# Nanobody mutations against a four helix bundle protein

The target is a four helix bundle protein from Bacteroidota: MKSHKDLDIYNLAFEYAVEVHKLTLKLPKYELYEQGSQVRRSSKSIKDNIIEGYGRKAYKNDFIKFLIYAYASLLECKSQLEMISQLYPDLEVESMIVKYDELGAKIYKFTNYVESNWKTNR

The starting nanobody, numbered sequentially along its chain: QVQLVESGGGLVQAGGSLRLSCAASGLGFRFYGFGWFRQAPGKEREFVAAISFDGRTDYADSVKGRFTISRDNSKNTQYLQMNSLKPEDTAVYYCAAVEVGRSFREEDFEYWGQGTQVTVSS

This is the structural model for those sequences.
């Protein structure tokens, strides 16, 4: 079995978490500990849940569970970026929102792939 | 097109049992939590029970210990087992679906069934 680094969804989630981290450093100082902290946590949780699921990939239902946790973190992250977009339009966060839409579709598709192609019931 | 279809309602004597089913179609079942709400004539709709995508449950105090919510991901169906029924349980029961990552507050439930009547005679 290849490593988790062969998963597109993990690599994109990692890359986007780095981009979000850097983006939050452009927020007003007090937001560093408010909205910036929230979205840094949620963006990193996406890749963390993917790797947790990968570590449990021998068990179909465990893998799927953590992929769905990753998807939930992505929805949270997207919602937080949408708020930041409304409050700070000059930051141009809309491209990140589009990227997260695409990543969400990829996680959804991969979860269905695991559901259909993994043989274990645990 | 999302559909939630309740079944299993009917007339039962106090102390009896009923099992409600809610079949879901047109959504990625594993990406949703589910709930049951009920509305008696002349009253506001109230929370009964909810189950998260990964099986965690929550219950209204008035039904704890008597009602059990469950889900079967392979059948795209969730269930409400109602035991020790009382006349005050008489209501129309609605199943509802909420996307992963949202709360079990009534306003967070996106999809609703048409309802099934439960009548408990004294």
């Amino acid at each position: 079995m290849k490593s988790h680094k062969d998963l597109d969804i993990y690599n994109l989630a990692f890359e986007y978490a780095v981009e979000v981290h850097k983006l939050t450093l452009k927020l007003p100082k007090y937001e560093l500990y408010e909205q910036g902290s929230q979205v840094r946590r949620s963006s990193k949780s996406i890749k963390d849940n993917i790797i947790e699921g990968y570590g449990r990939k021998a068990y179909k239902n465990d893998f799927i569970k953590f992929l769905i946790y990753a998807y939930a973190s992505l929805l949270e992250c997207k919602s937080q970026l949408e708020m930041i977009s409304q409050l700070y339009p000059d930051l141009e966060v809309e491209s990140m929102i589009v990227k997260y839409d695409e990543l969400g579709a990829k996680i959804y598709k991969f979860t269905n792939y695991v559901e259909s192609n993994w043989k274990t019931n645990r | 097109q999302v559909q939630l279809v309740e079944s299993g309602g009917g007339l039962v004597q106090a102390g009896g049992s009923l099992r409600l089913s809610c079949a879901a179609s047109g959504l990625g079942f594993r990406f949703y939590g589910f709930g049951w709400f009920r509305q008696a004539p002349g009253k506001e709709r109230e929370f009964v029970a909810a189950i998260s995508f990964d099986g965690r449950t929550d219950y209204a105090d008035s039904v704890k210990g008597r009602f059990t919510i469950s889900r079967d991901n392979s059948k795209n169906t969730q269930y409400l087992q109602m035991n020790s029924l009382k006349p005050e349980d008489t209501a129309v029961y609605y199943c509802a679906a909420v996307e992963v990552g949202r709360s079990f507050r009534e306003e967070d439930f996106e999809y609703w069934g048409q309802g099934t009547q439960v009548t408990v005679s004294s």

All structures and binding outcomes here are computed predictions, not measurements.

## Variant 1

The mutation is arginine 30 to methionine, in the binder's CDR1. The arginine hydrogen-bonds to target Asn61, rests against Ile64 and forms a salt bridge with Glu115.

Against the starting design, predicted binding is stronger, and this variant becomes the reference. Met30 lies against target Ile68, Thr111, Asn112 and Glu115. Burying a flexible, nonpolar side chain here may be worth more than the lost polar bonds.

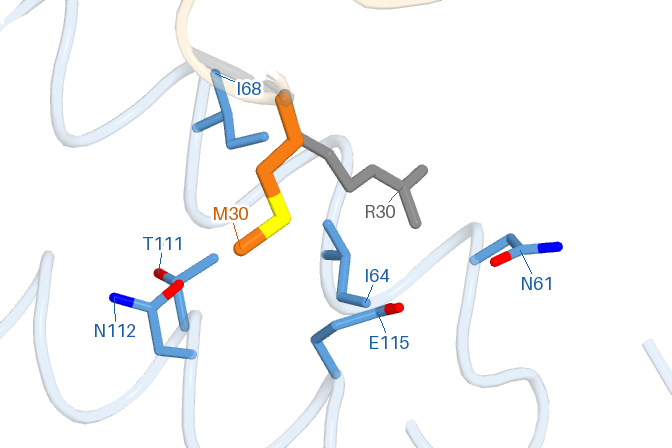
Arginine 30 (gray) to methionine (orange), with target Asn61, Ile64, Ile68, Thr111, Asn112 and Glu115 in blue. These views use one predicted model apiece and draw its polar contacts as dashes; the discussion ignores those that don't recur across predictions.

## Variant 2

Three mutations come together: glycine 28 to tyrosine, phenylalanine 53 to tryptophan and valine 100 to proline. Gly28 grazes target Tyr108. Phe53, in CDR2, meets target Lys65, Ile68 and Tyr69, while Val100, in CDR3, meets Ile68 and Ala72.

The predicted result is an improvement, giving a new reference. Tyr28 settles against target Tyr71, Gly104, Ala105 and Tyr108 and hydrogen-bonds to the Ala105 backbone. Trp53 covers target Asn61, Ile64, Lys65 and Ile68, and Pro100 meets Tyr71, Ala72 and Leu75.

The pose shifts: binder Phe31 gains target Ile107, while Met30 leaves Ile68, Glu99 leaves Leu75 and Asp54 loses its hydrogen bond to Tyr69. The added rings plausibly cover the helices better, but no single mutation can take the credit.

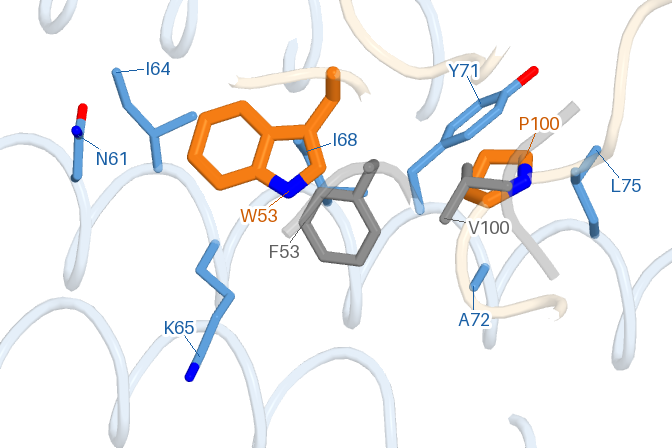
Phenylalanine 53 to tryptophan and valine 100 to proline, with target Asn61, Ile64, Lys65, Ile68, Tyr71, Ala72 and Leu75.

## Variant 3

Next come tyrosine 28 to arginine and phenylalanine 31 to glycine. Tyr28 sits by target Gly104 and Ala105, and Phe31 contacts Ile68, Ile107 and Thr111. Both rings touch target Tyr71 and Tyr108.

Grafting these onto the reference greatly loosens its predicted grip, and no reliable pose emerges. Losing both rings probably empties the center of the interface.

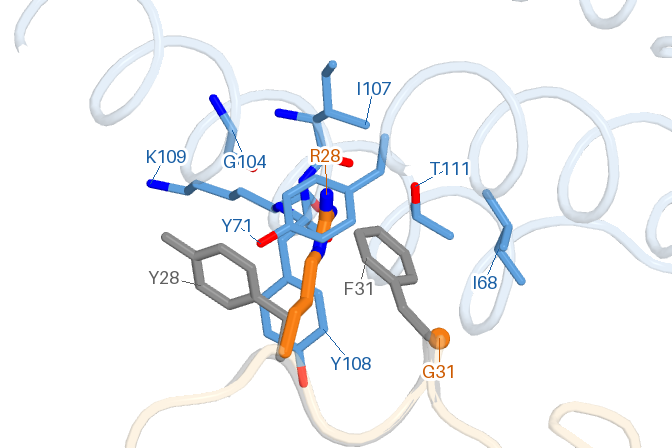
Tyrosine 28 to arginine and phenylalanine 31 to glycine, overlaid on the reference pose near target Ile68, Tyr71 and Tyr108.

## Variant 4

This variant changes tyrosine 28 to valine, phenylalanine 31 to methionine and tyrosine 32 to threonine. The first two share target Tyr71 and Tyr108, whereas Tyr32 only brushes Tyr71 and Leu75.

Compared with the reference, predicted binding is far weaker, and the binder cannot be placed with confidence. Valine and methionine are nonpolar, so hydrophobicity alone may not suffice, although the loss of Tyr32 could also contribute.

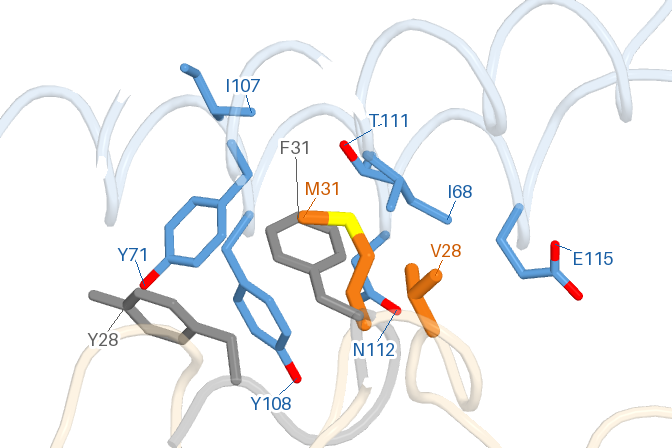
Phenylalanine 31 to methionine and tyrosine 28 to valine, with target Ile68, Tyr71, Ile107, Tyr108 and Thr111.

## Variant 5

Tyrosine 28 to phenylalanine removes just the hydroxyl from the side chain that hydrogen-bonds to the target's Ala105 backbone.

The prediction is a large setback. The pose shifts, moving Phe28 to target Tyr108, Thr111, Asn112 and Glu115. Binder Met30 loses the latter two, and Phe31 loses Ile107. New contacts, from binder Trp53 to target Tyr69 and from Glu99 to Tyr71, do not compensate. The hydroxyl seems to help hold the ring in its site.

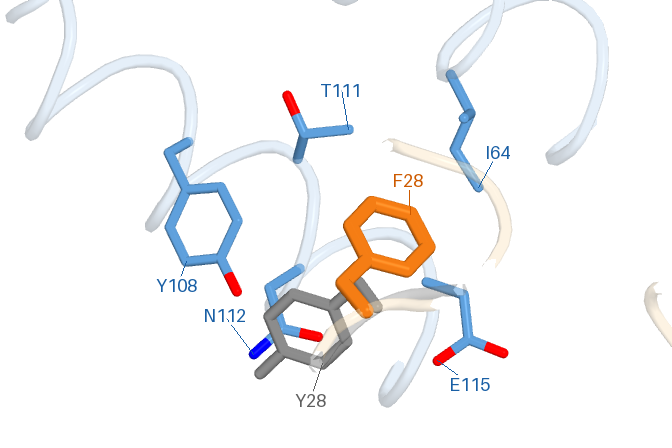
Tyrosine 28 to phenylalanine, with the reference overlaid on the new pose near target Tyr108, Thr111, Asn112 and Glu115.

## Variant 6

Phenylalanine 31 to valine alters the residue that spans target Ile68, Tyr71, Ile107, Tyr108 and Thr111.

This greatly weakens the modelled hold on the target. The binder adopts a different pose, with Val31 against target Ile68 and Tyr69. A short, branched side chain probably cannot bridge neighboring helices as the ring does.

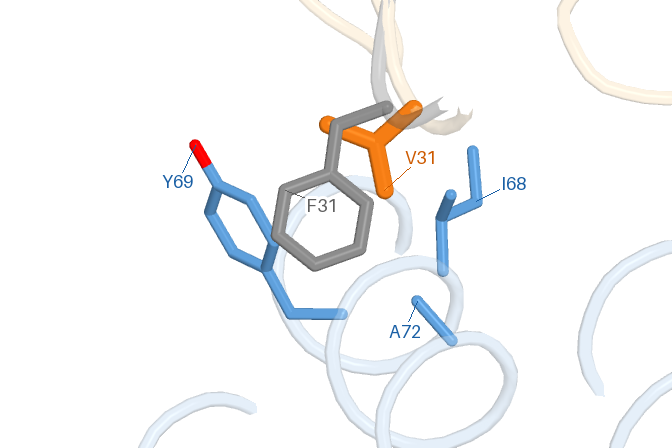
Phenylalanine 31 to valine, with the reference overlaid on the new pose near target Ile68, Tyr69 and Ala72.

## Variant 7

The mutations are phenylalanine 29 to tyrosine and glutamate 99 to methionine. Phe29 skims target Tyr108, and Glu99 has no lasting contact with the target.

Relative to the reference, predicted binding is stronger, and both mutations are carried forward. Tyr29 still only skims target Tyr108, and Met99 lightly touches Leu75. These contacts do not explain the gain. In the new reference, binder Tyr28 keeps its neighbors, though its hydrogen bond is no longer evident.

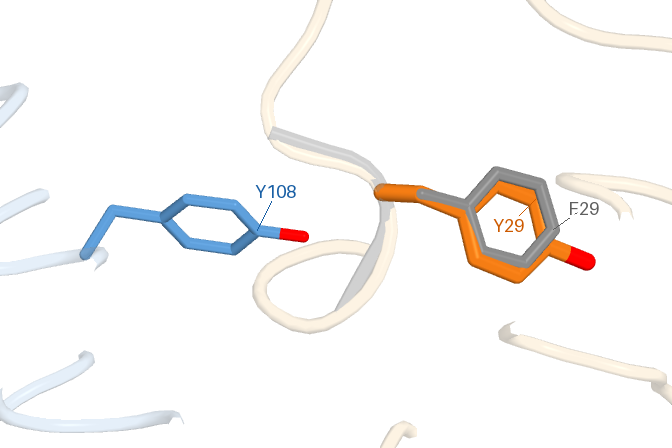
Phenylalanine 29 to tyrosine, beside target Tyr108.

## Variant 8

Tyrosine 28 to phenylalanine is now paired with tyrosine 29 to tryptophan. Tyr28 nestles among target Tyr71, Gly104, Ala105 and Tyr108, with Tyr29 at the edge of Tyr108.

The computed outcome is a major setback. Phe28 moves to target Ala72 and Leu75, and Trp29 finds no stable partner. As in variant 5, the ring strays without its hydroxyl, though the tryptophan may share responsibility.

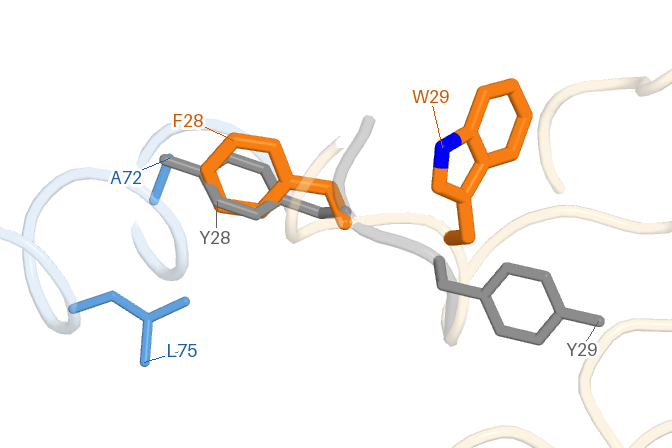
Tyrosine 28 to phenylalanine and tyrosine 29 to tryptophan, with the reference overlaid on the new pose near target Ala72 and Leu75.

## Variant 9

This variant combines tyrosine 28 to aspartate, phenylalanine 31 to valine and tryptophan 53 to tyrosine. Tyr28 and Phe31 adjoin target Tyr71 and Tyr108, while Trp53 covers Asn61, Ile64, Lys65 and Ile68.

Introducing these sharply reduces the expected grip and leaves no dependable pose. Val31 is already costly alone, so this says little about tyrosine at binder position 53.

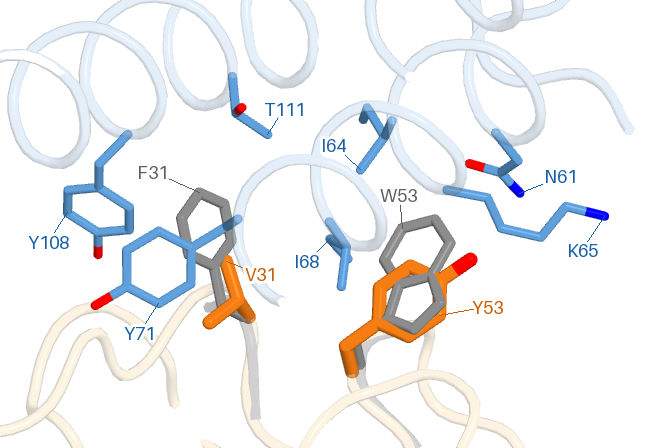
Tryptophan 53 to tyrosine and phenylalanine 31 to valine, overlaid on the reference pose near target Ile64, Lys65, Ile68 and Tyr71.

## Variant 10

Here tyrosine 28 to phenylalanine accompanies tyrosine 32 to lysine. Tyr28 occupies the site by target Gly104 and Ala105, and Tyr32 grazes Tyr71 and Leu75.

Set against the reference, predicted binding is much weaker, with the binder's placement uncertain. Losing the hydroxyl at position 28 could account for the drop, so the lysine's effect remains unknown.

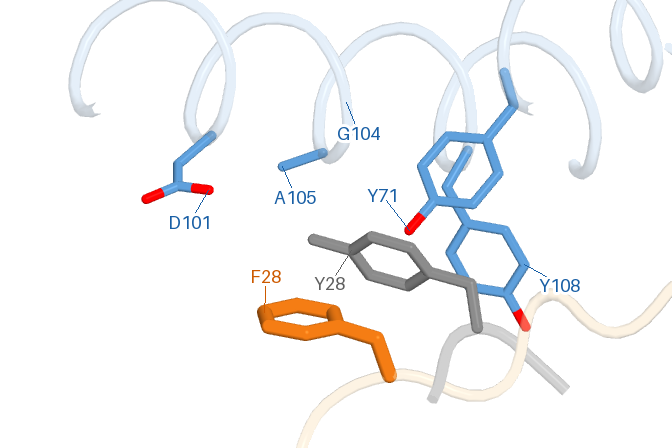
Tyrosine 28 to phenylalanine, overlaid on the reference pose near target Tyr71, Asp101, Gly104, Ala105 and Tyr108.

## Variant 11

Tyrosine 28 to asparagine puts a small amide in place of the ring touching target Tyr71, Gly104, Ala105 and Tyr108.

The prediction amounts to a large setback. Asn28 hydrogen-bonds to target Tyr71 and still touches Tyr108, but no longer reaches Gly104 or Ala105. Polarity apparently cannot replace tyrosine's length and flat surface.

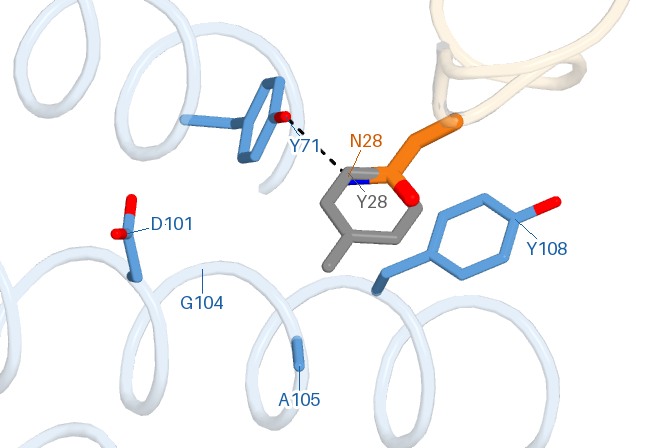
Tyrosine 28 to asparagine, with target Tyr71, Asp101, Gly104, Ala105 and Tyr108.

## Variant 12

Proline 100 to tyrosine changes the CDR3 residue that now rests against target Tyr71 and Leu75.

Adding this to the reference greatly loosens its predicted grip. Tyr100 lies instead along target Lys65, Ile68 and Tyr69, hydrogen-bonding to the last, while binder Met99 picks up Tyr71. The larger side chain may not fit proline's site, and the loop also loses a backbone constraint.

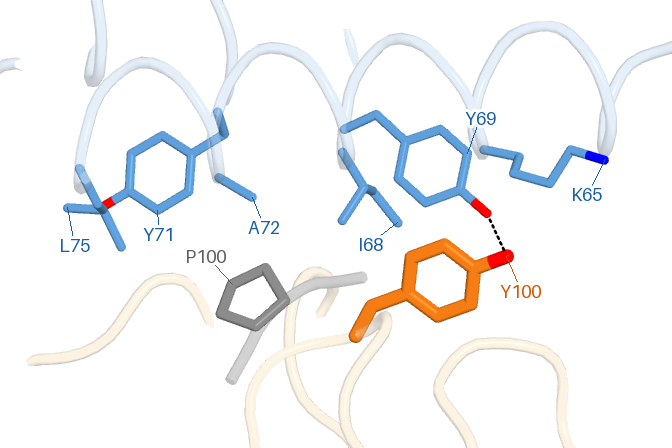
Proline 100 to tyrosine, with target Lys65, Ile68, Tyr69, Tyr71, Ala72 and Leu75.

## Variant 13

Glycine 101 to glutamate adds a charged side chain where the binder only brushes target Ile68 and Tyr69.

Versus the reference, computed binding is far weaker. Binder Glu101 presses against target Tyr69, and Pro100 trades Tyr71 and Leu75 for Ile68. Glycine's small size or backbone freedom may be what lets the proline seat itself.

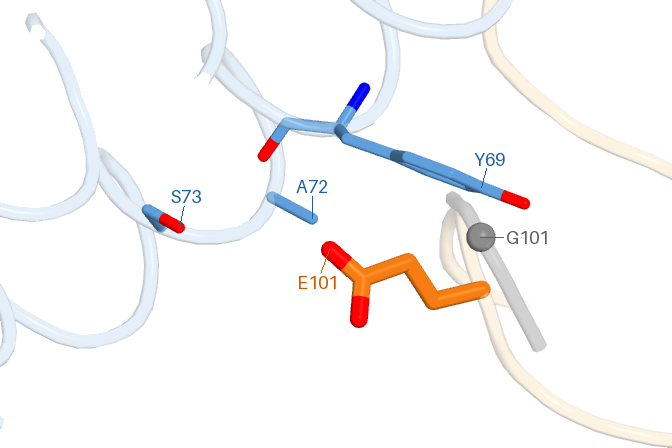
Glycine 101 to glutamate, with target Tyr69, Ala72 and Ser73.

## Variant 14

Proline 100 to leucine keeps a nonpolar side chain at the position facing target Tyr71 and Leu75.

The modelled result is a severe setback. Leu100 moves to target Ile68 and Tyr69, while binder Met99 gains Tyr71 and Tyr28 loses Ala105. The resemblance to variant 12 suggests that proline's compact, rigid shape matters more than added bulk.

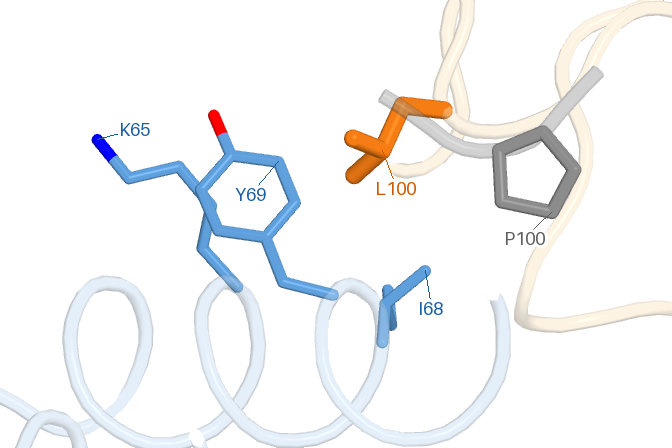
Proline 100 to leucine, with the reference overlaid on the new pose near target Lys65, Ile68 and Tyr69.

## Variant 15

The mutations are tyrosine 28 to isoleucine and tyrosine 29 to threonine. Tyr28 contacts target Tyr71, Gly104, Ala105 and Tyr108, which Tyr29 also skims.

Together they greatly weaken the predicted hold, and no trustworthy pose is found. Isoleucine has neither ring nor hydroxyl, which probably matters, though the threonine's effect cannot be separated.

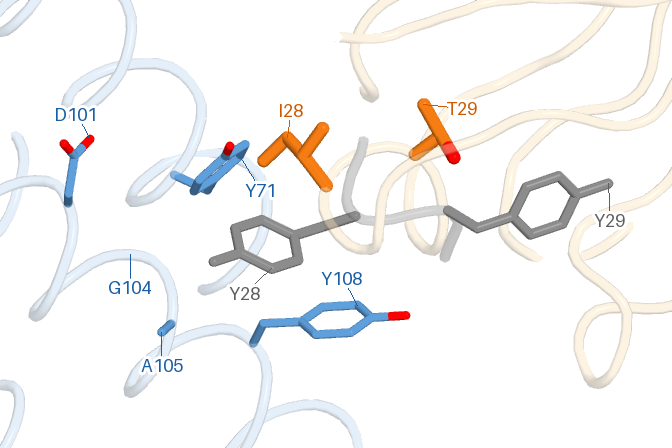
Tyrosine 28 to isoleucine and tyrosine 29 to threonine, overlaid on the reference pose near target Tyr71, Gly104, Ala105 and Tyr108.

## What the target asks of a binder

The best design is variant 7, predicted to bind far better than the start, with a confidently modelled interface: QVQLVESGGGLVQAGGSLRLSCAASGLYYMFYGFGWFRQAPGKEREFVAAISWDGRTDYADSVKGRFTISRDNSKNTQYLQMNSLKPEDTAVYYCAAVMPGRSFREEDFEYWGQGTQVTVSS

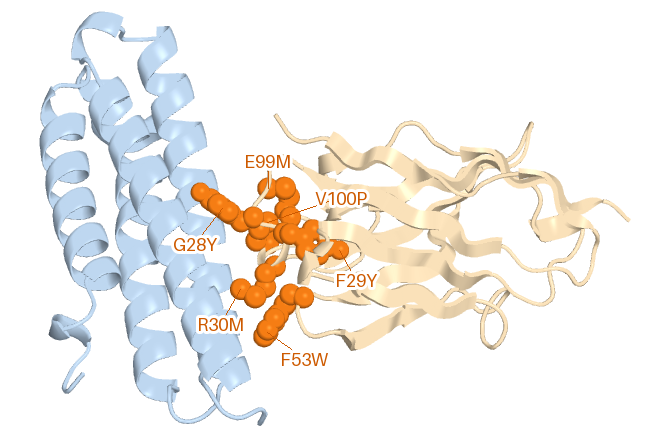
The final complex, with the target pale blue, the binder pale orange and side chains that differ from the start as orange spheres.

The predictions favor an aromatic CDR1 core around target Tyr71 and Tyr108. Binder position 28 prefers tyrosine, with both ring and hydroxyl, reaching target Gly104 and Ala105. Position 31 prefers phenylalanine, bridging target Ile68 and Ile107. Beside them, methionine is favored over arginine at position 30, lying along target Tyr108, Thr111, Asn112 and Glu115.

Binder Trp53 covers the target's Asn61 to Ile68 stretch, though its contribution is never isolated. In CDR3, the predictions favor compact, rigid Pro100 against target Tyr71 and Leu75, followed by Gly101. Binder Tyr29 and Met99 help as a pair, for unclear reasons.

The changes to avoid are replacing Tyr28, even with phenylalanine, shrinking Phe31, enlarging Pro100 and putting glutamate at binder position 101. In these models, a new hydrogen bond does not make up for losing a well-seated ring.